The starting design was a 70-residue helical minibinder directed at a TtsA-like glycoside hydrolase family 108 domain-containing protein from the Cyanobacteriota/Melainabacteria group. All structures and binding outcomes here were computed, and none were measured.

Target sequence: MANYNDYIKMLNFILNMEGGYVNNSFDKGGETNKGITKITYDNYRKSKNLPLKSVKNIDNSEIQEIYYNNYYIASGANNIDDPKLALYVFDTAVNMGVSVAKKLLQESNGDINEYEKLRREKYQKYVNFDASQGRFLQGWNNRVDKLKLYAL

Starting design: QSLKDEEEEEKKKLEEIKAEAEKAKTEEELKKAKRKLYKLVMGSVFMDDNLFKKMKEEKKSIEAKIKAMQ

The binder's first helix lay against the target's Lys103 and Gln106. Its second and third helices gathered around the target's Phe129, while the turn between them made backbone hydrogen bonds to Lys103 and Lys122. Throughout, residues numbered 95 and above are the target's, lower numbers are the binder's, and the parent is the best design at that point.

## Glu10 and Leu37

The first variant changed glutamate 10 to aspartate and leucine 37 to methionine. Glu10 had grazed Lys103, and Leu37 had rested on Phe129. The pair was predicted to be deleterious. No reliable pose emerged, and neither change could be singled out.

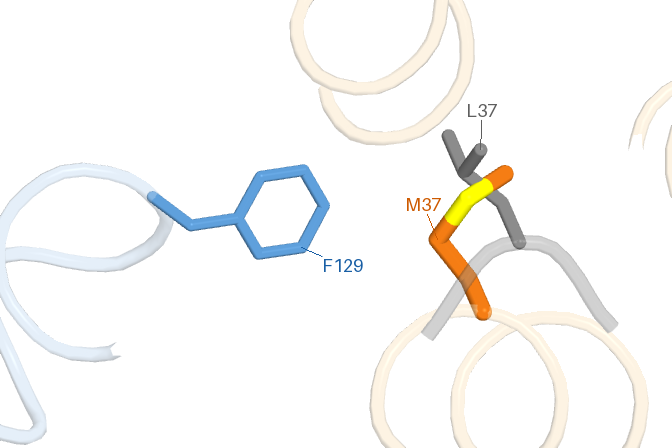
Leucine 37 to methionine beside Phe129, with the old side chain gray, the new one orange and the target blue. These views use one predicted model apiece and draw its polar contacts as dashes; some don't hold up in repeat predictions, and the text doesn't count them.

## Glu28

Changing glutamate 28 to aspartate, at a second-helix position with no lasting target contact, was predicted to be neutral. Aspartate also stayed clear of the target, and the parent was kept.

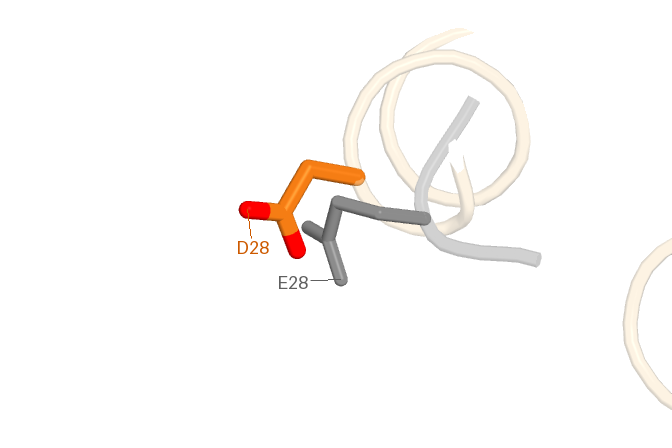
Glutamate 28 to aspartate, with no target residue near enough to draw.

## Glu10

Glutamate 10 to arginine reversed the charge next to Lys103. The variant scored far below the parent and could not be placed with confidence. Repulsion from the lysine was a plausible cause.

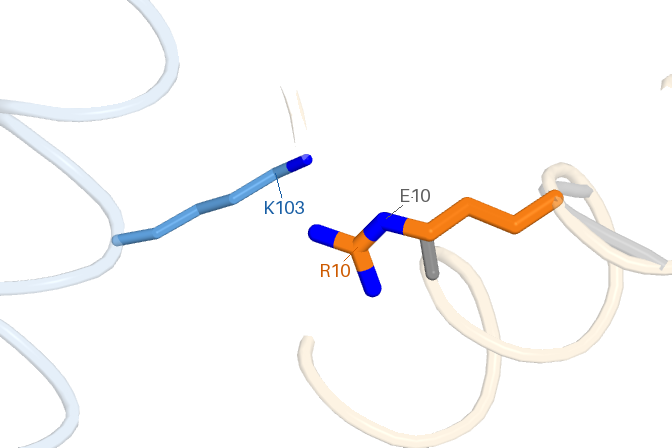
Glutamate 10 to arginine near Lys103, with the variant laid onto the parent's pose.

## Leu37

Leucine 37 to isoleucine reshaped a side chain lying against Phe129. This was predicted to destabilize the complex, and the pose became uncertain. Both residues are hydrophobic, so leucine's shape probably mattered.

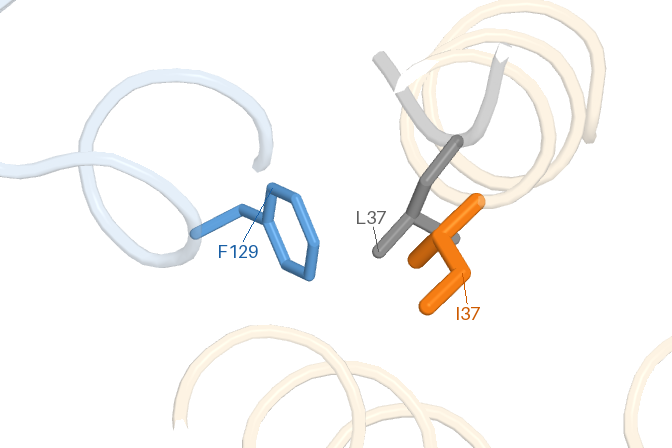
Leucine 37 to isoleucine beside Phe129.

## Glu6

Glutamate 6 to tryptophan replaced a first-helix residue that leaned on Lys103. Predicted to be beneficial, it was carried forward. Trp6 lay against Lys102, Lys103 and Gln106, its broad ring likely covering their aliphatic stems. Nearby, Gln1 gained a backbone hydrogen bond to Gln106, and Leu3 reached Glu107.

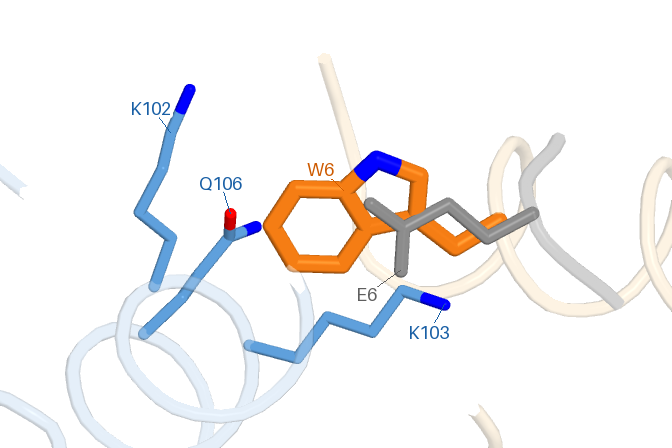
Glutamate 6 to tryptophan with Lys102, Lys103 and Gln106.

## Ser44 and Phe52

Serine 44 to lysine was combined with phenylalanine 52 to tryptophan. Ser44 had made a backbone hydrogen bond to Lys122, and Phe52 had nestled against Lys125, Asn128 and Phe129. The variant scored far below the parent. The backbone bond survived, but the binder shifted, Trp52 only brushed Lys125, and Phe46 lost that lysine. Added bulk, added positive charge or both may have been responsible.

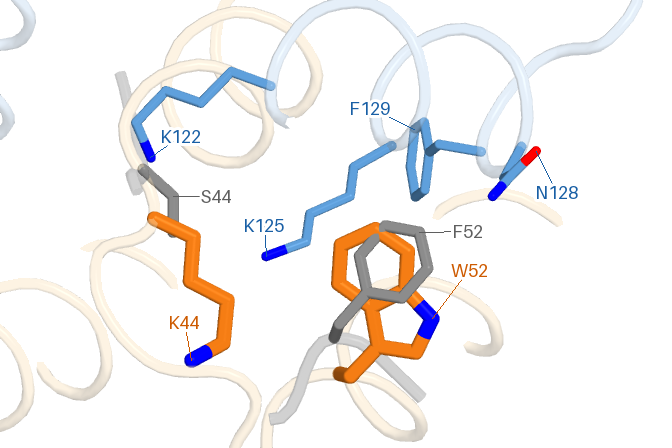
Serine 44 to lysine and phenylalanine 52 to tryptophan, with Lys122, Lys125, Asn128 and Phe129.

## Gly43

Glycine 43 to glutamate added a side chain where the second helix made a backbone hydrogen bond to Lys103. The prediction was neutral, and the parent stayed. The bond persisted, as suits a contact that needs no side chain.

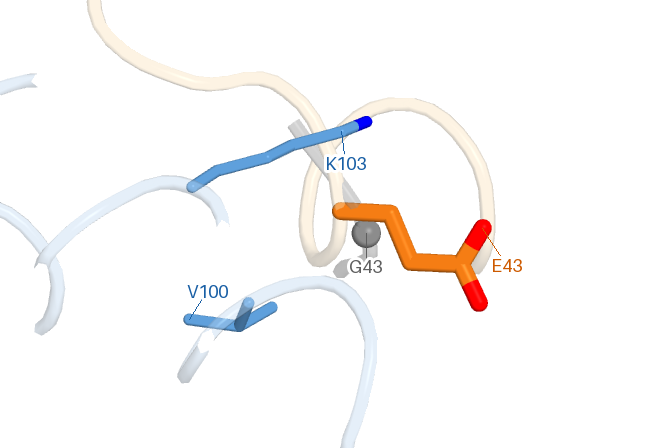
Glycine 43 to glutamate near Val100 and Lys103.

## Val41

Valine 41 to alanine trimmed a residue that touched Phe129 and bonded to Lys122 through the backbone. The change was predicted to be deleterious. Alanine kept both contacts, but Tyr38 lost its hydrogen bond to Asp130, suggesting that valine helped seat the helix.

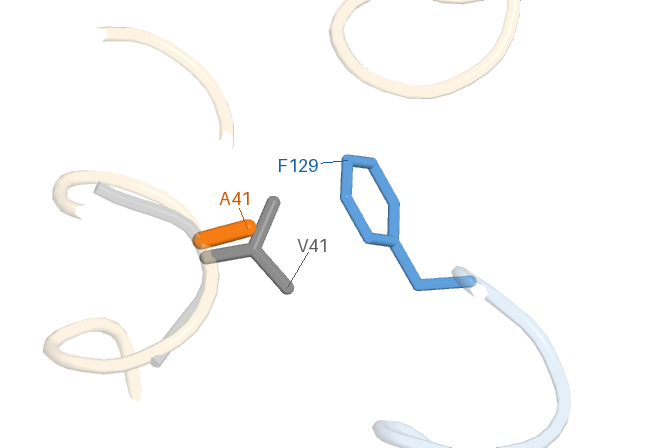
Valine 41 to alanine beside Phe129.

## Val41 again

Valine 41 to isoleucine added a carbon beside Phe129. This variant scored far below the parent and had no dependable pose. Together with the alanine result, this suggested a space closely fitted to valine.

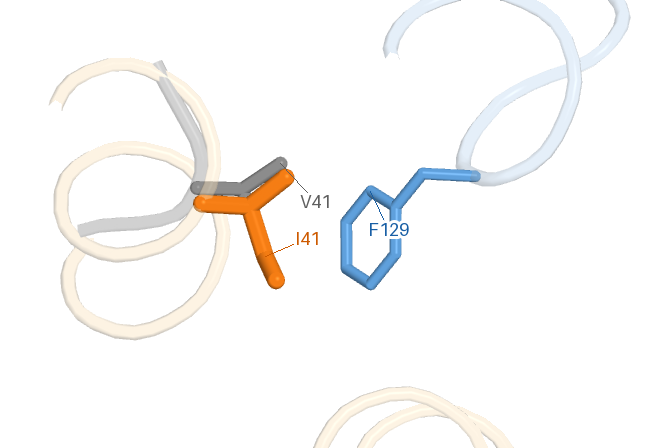
Valine 41 to isoleucine beside Phe129.

## Gln1, Leu3 and Phe52

This variant changed glutamine 1 to isoleucine, leucine 3 to phenylalanine and phenylalanine 52 to tyrosine. Gln1 and Leu3 had met Gln106, Leu3 also Glu107, and Phe52 had spanned Lys125, Asn128 and Phe129. The set was predicted to destabilize the complex strongly. Ile1 kept the backbone bond, but Phe3 made only glancing contact. Tyr52 hydrogen-bonded to the backbone of Lys125 and Phe129, while Phe46 traded Lys125 for Glu107 and Asp49 lost its salt bridge to Lys125. The new bonds apparently did not offset these losses.

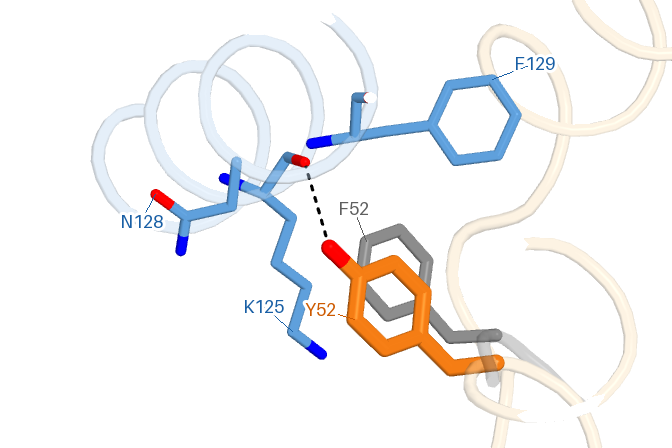
Phenylalanine 52 to tyrosine with Lys125, Asn128 and Phe129.

## Glu10 again

Glutamate 10 to leucine replaced a residue that by now formed a salt bridge with Lys103. The change was predicted to be strongly deleterious and left the pose unresolved. All three replacements here had removed or shortened the acidic side chain, suggesting that its charge, and perhaps its reach, mattered.

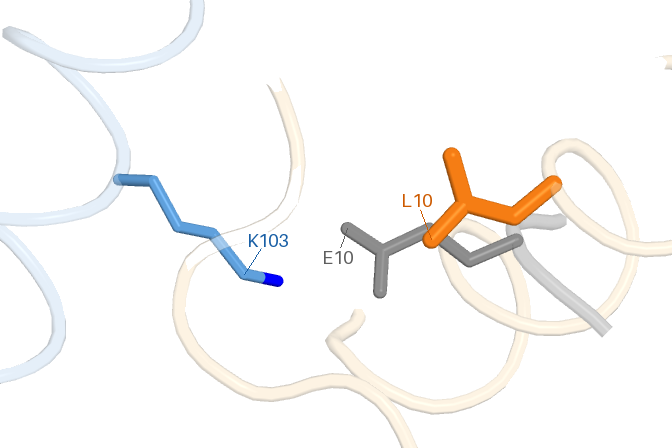
Glutamate 10 to leucine near Lys103.

## Val45

Valine 45 to threonine introduced a hydroxyl at a loop position resting on Lys103 and Leu104. The variant scored above the parent and replaced it. Thr45 lay against Glu107, and Met42 gained contact with Lys122, although Val41 lost its backbone bond there. A polar group of similar size probably suited the neighboring glutamate.

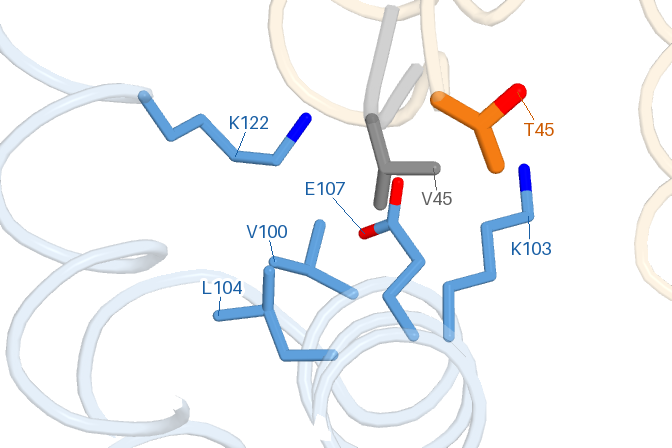
Valine 45 to threonine with Val100, Lys103, Leu104, Glu107 and Lys122.

## Ser2, Trp6 and Thr45

Serine 2 to threonine came with tryptophan 6 to leucine and threonine 45 to alanine. Ser2 had skimmed Gln106, Trp6 had covered Lys102, Lys103 and Gln106, and Thr45 had touched Glu107. Together the changes were predicted to be strongly deleterious. Thr2 made no stable contact, Leu6 scarcely reached Ser99, and Ala45 sat against Ser99 and Lys103. The Glu10 salt bridge and Met42's packing on Lys122 disappeared. Shrinking two interface side chains likely loosened the fit.

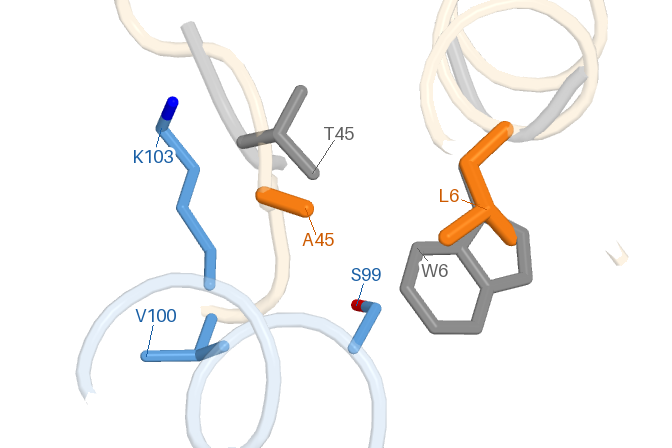
Tryptophan 6 to leucine and threonine 45 to alanine with Ser99, Val100 and Lys103, the parent laid onto the new pose.

## Met42 and Phe46

Methionine 42 to tyrosine was paired with phenylalanine 46 to leucine. Met42 had contacted Lys122 and Tyr126, and Phe46 had leaned on Lys125. The pair was predicted to stabilize the complex and was carried forward. Tyr42 only grazed Val100 and Lys122, and Tyr38 left Tyr126. However, Leu46 met both Lys125 and Tyr126, with a backbone hydrogen bond to the lysine, and Met47 reached Glu107. The loop may have settled better, though neither change was tested alone.

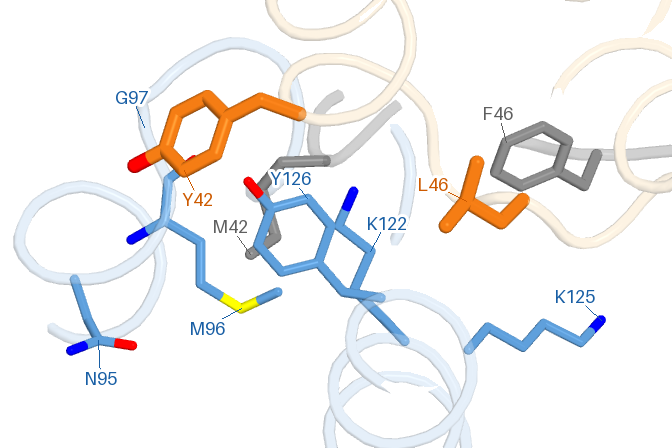
Methionine 42 to tyrosine and phenylalanine 46 to leucine, with target residues including Lys122, Lys125 and Tyr126.

## Ser44

Serine 44 to lysine, this time alone, altered the residue whose backbone bonded to Lys122. It scored far below the parent. Lys44 merely brushed Ser99, Lys103 and Lys122, and its backbone bond vanished, as did the Gly43 bond to Lys103 and Met47's contact with Glu107. A long positive side chain probably fitted poorly between two target lysines.

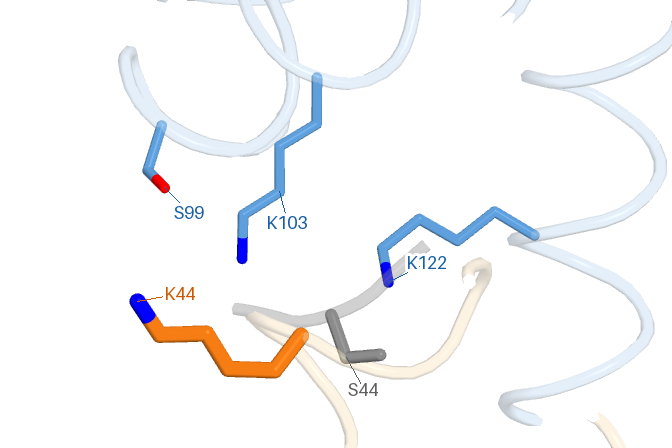
Serine 44 to lysine with Ser99, Lys103 and Lys122.

## Glu20, Tyr42 and Met47

This variant changed glutamate 20 to methionine, tyrosine 42 to glutamate and methionine 47 to alanine. Glu20 had no regular target contact, Tyr42 had lightly touched Val100 and Lys122, and Met47 had rested on Glu107. The combination was predicted to be beneficial and became the parent. Glu42 made a backbone hydrogen bond to Lys122, and both touched and hydrogen-bonded to Tyr126. Met20 stayed off the target, and Ala47 grazed Glu107 and Lys125. An acid plausibly suited this lysine-rich surface, but its contribution was not isolated.

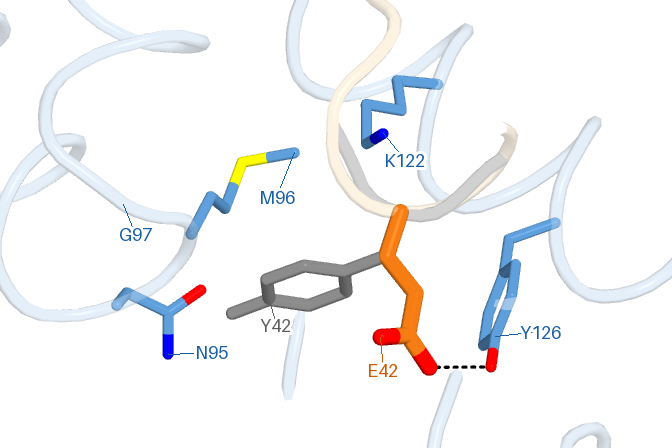
Tyrosine 42 to glutamate with Asn95, Met96, Gly97, Lys122 and Tyr126.

## Leu3

Leucine 3 to isoleucine, at a position against Gln106 and Glu107, was predicted to be neutral. Isoleucine kept both contacts, suggesting that either shape fitted. The parent was retained.

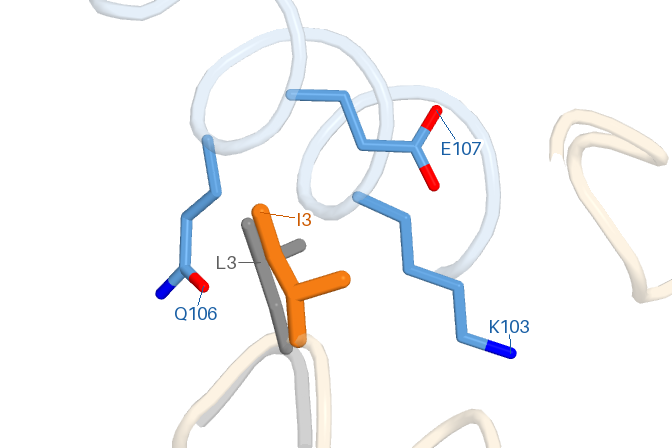
Leucine 3 to isoleucine with Lys103, Gln106 and Glu107.

## The resulting design

The best design carried Trp6, Met20, Glu42, Thr45, Leu46 and Ala47. It scored far above the start, with a confidently predicted interface.

Final sequence: QSLKDWEEEEKKKLEEIKAMAEKAKTEEELKKAKRKLYKLVEGSTLADDNLFKKMKEEKKSIEAKIKAMQ

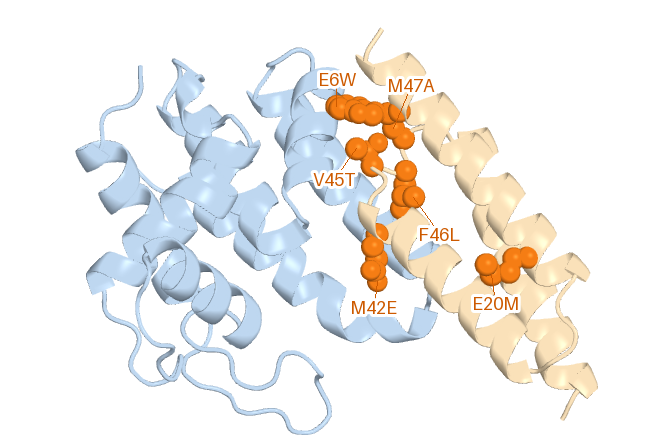
The final complex, with the target pale blue, the binder pale orange and the changed side chains as orange spheres.

The predictions favored close-fitting hydrophobic side chains around the target's Phe129, supplied by the binder's Leu37, Val41 and Phe52 and flanked by Tyr38, Lys56 and Lys59. Along the target's Lys103 helix, they favored a broad aromatic at binder position 6, glutamate at 10 and a branched aliphatic residue at 3. Between these patches, the best design anchored residues 41 to 46 to Lys103, Lys122 and Lys125 through backbone hydrogen bonds. It also paired Glu42 with Tyr126, the small polar Thr45 with Glu107, and Asp49 with Lys125.

The modelled results argued against positive charge at 10 or 44, losing the acid at 10, and reshaping 37 or 41. Larger aromatics at 52 were also suspect, although they were tested only alongside other changes.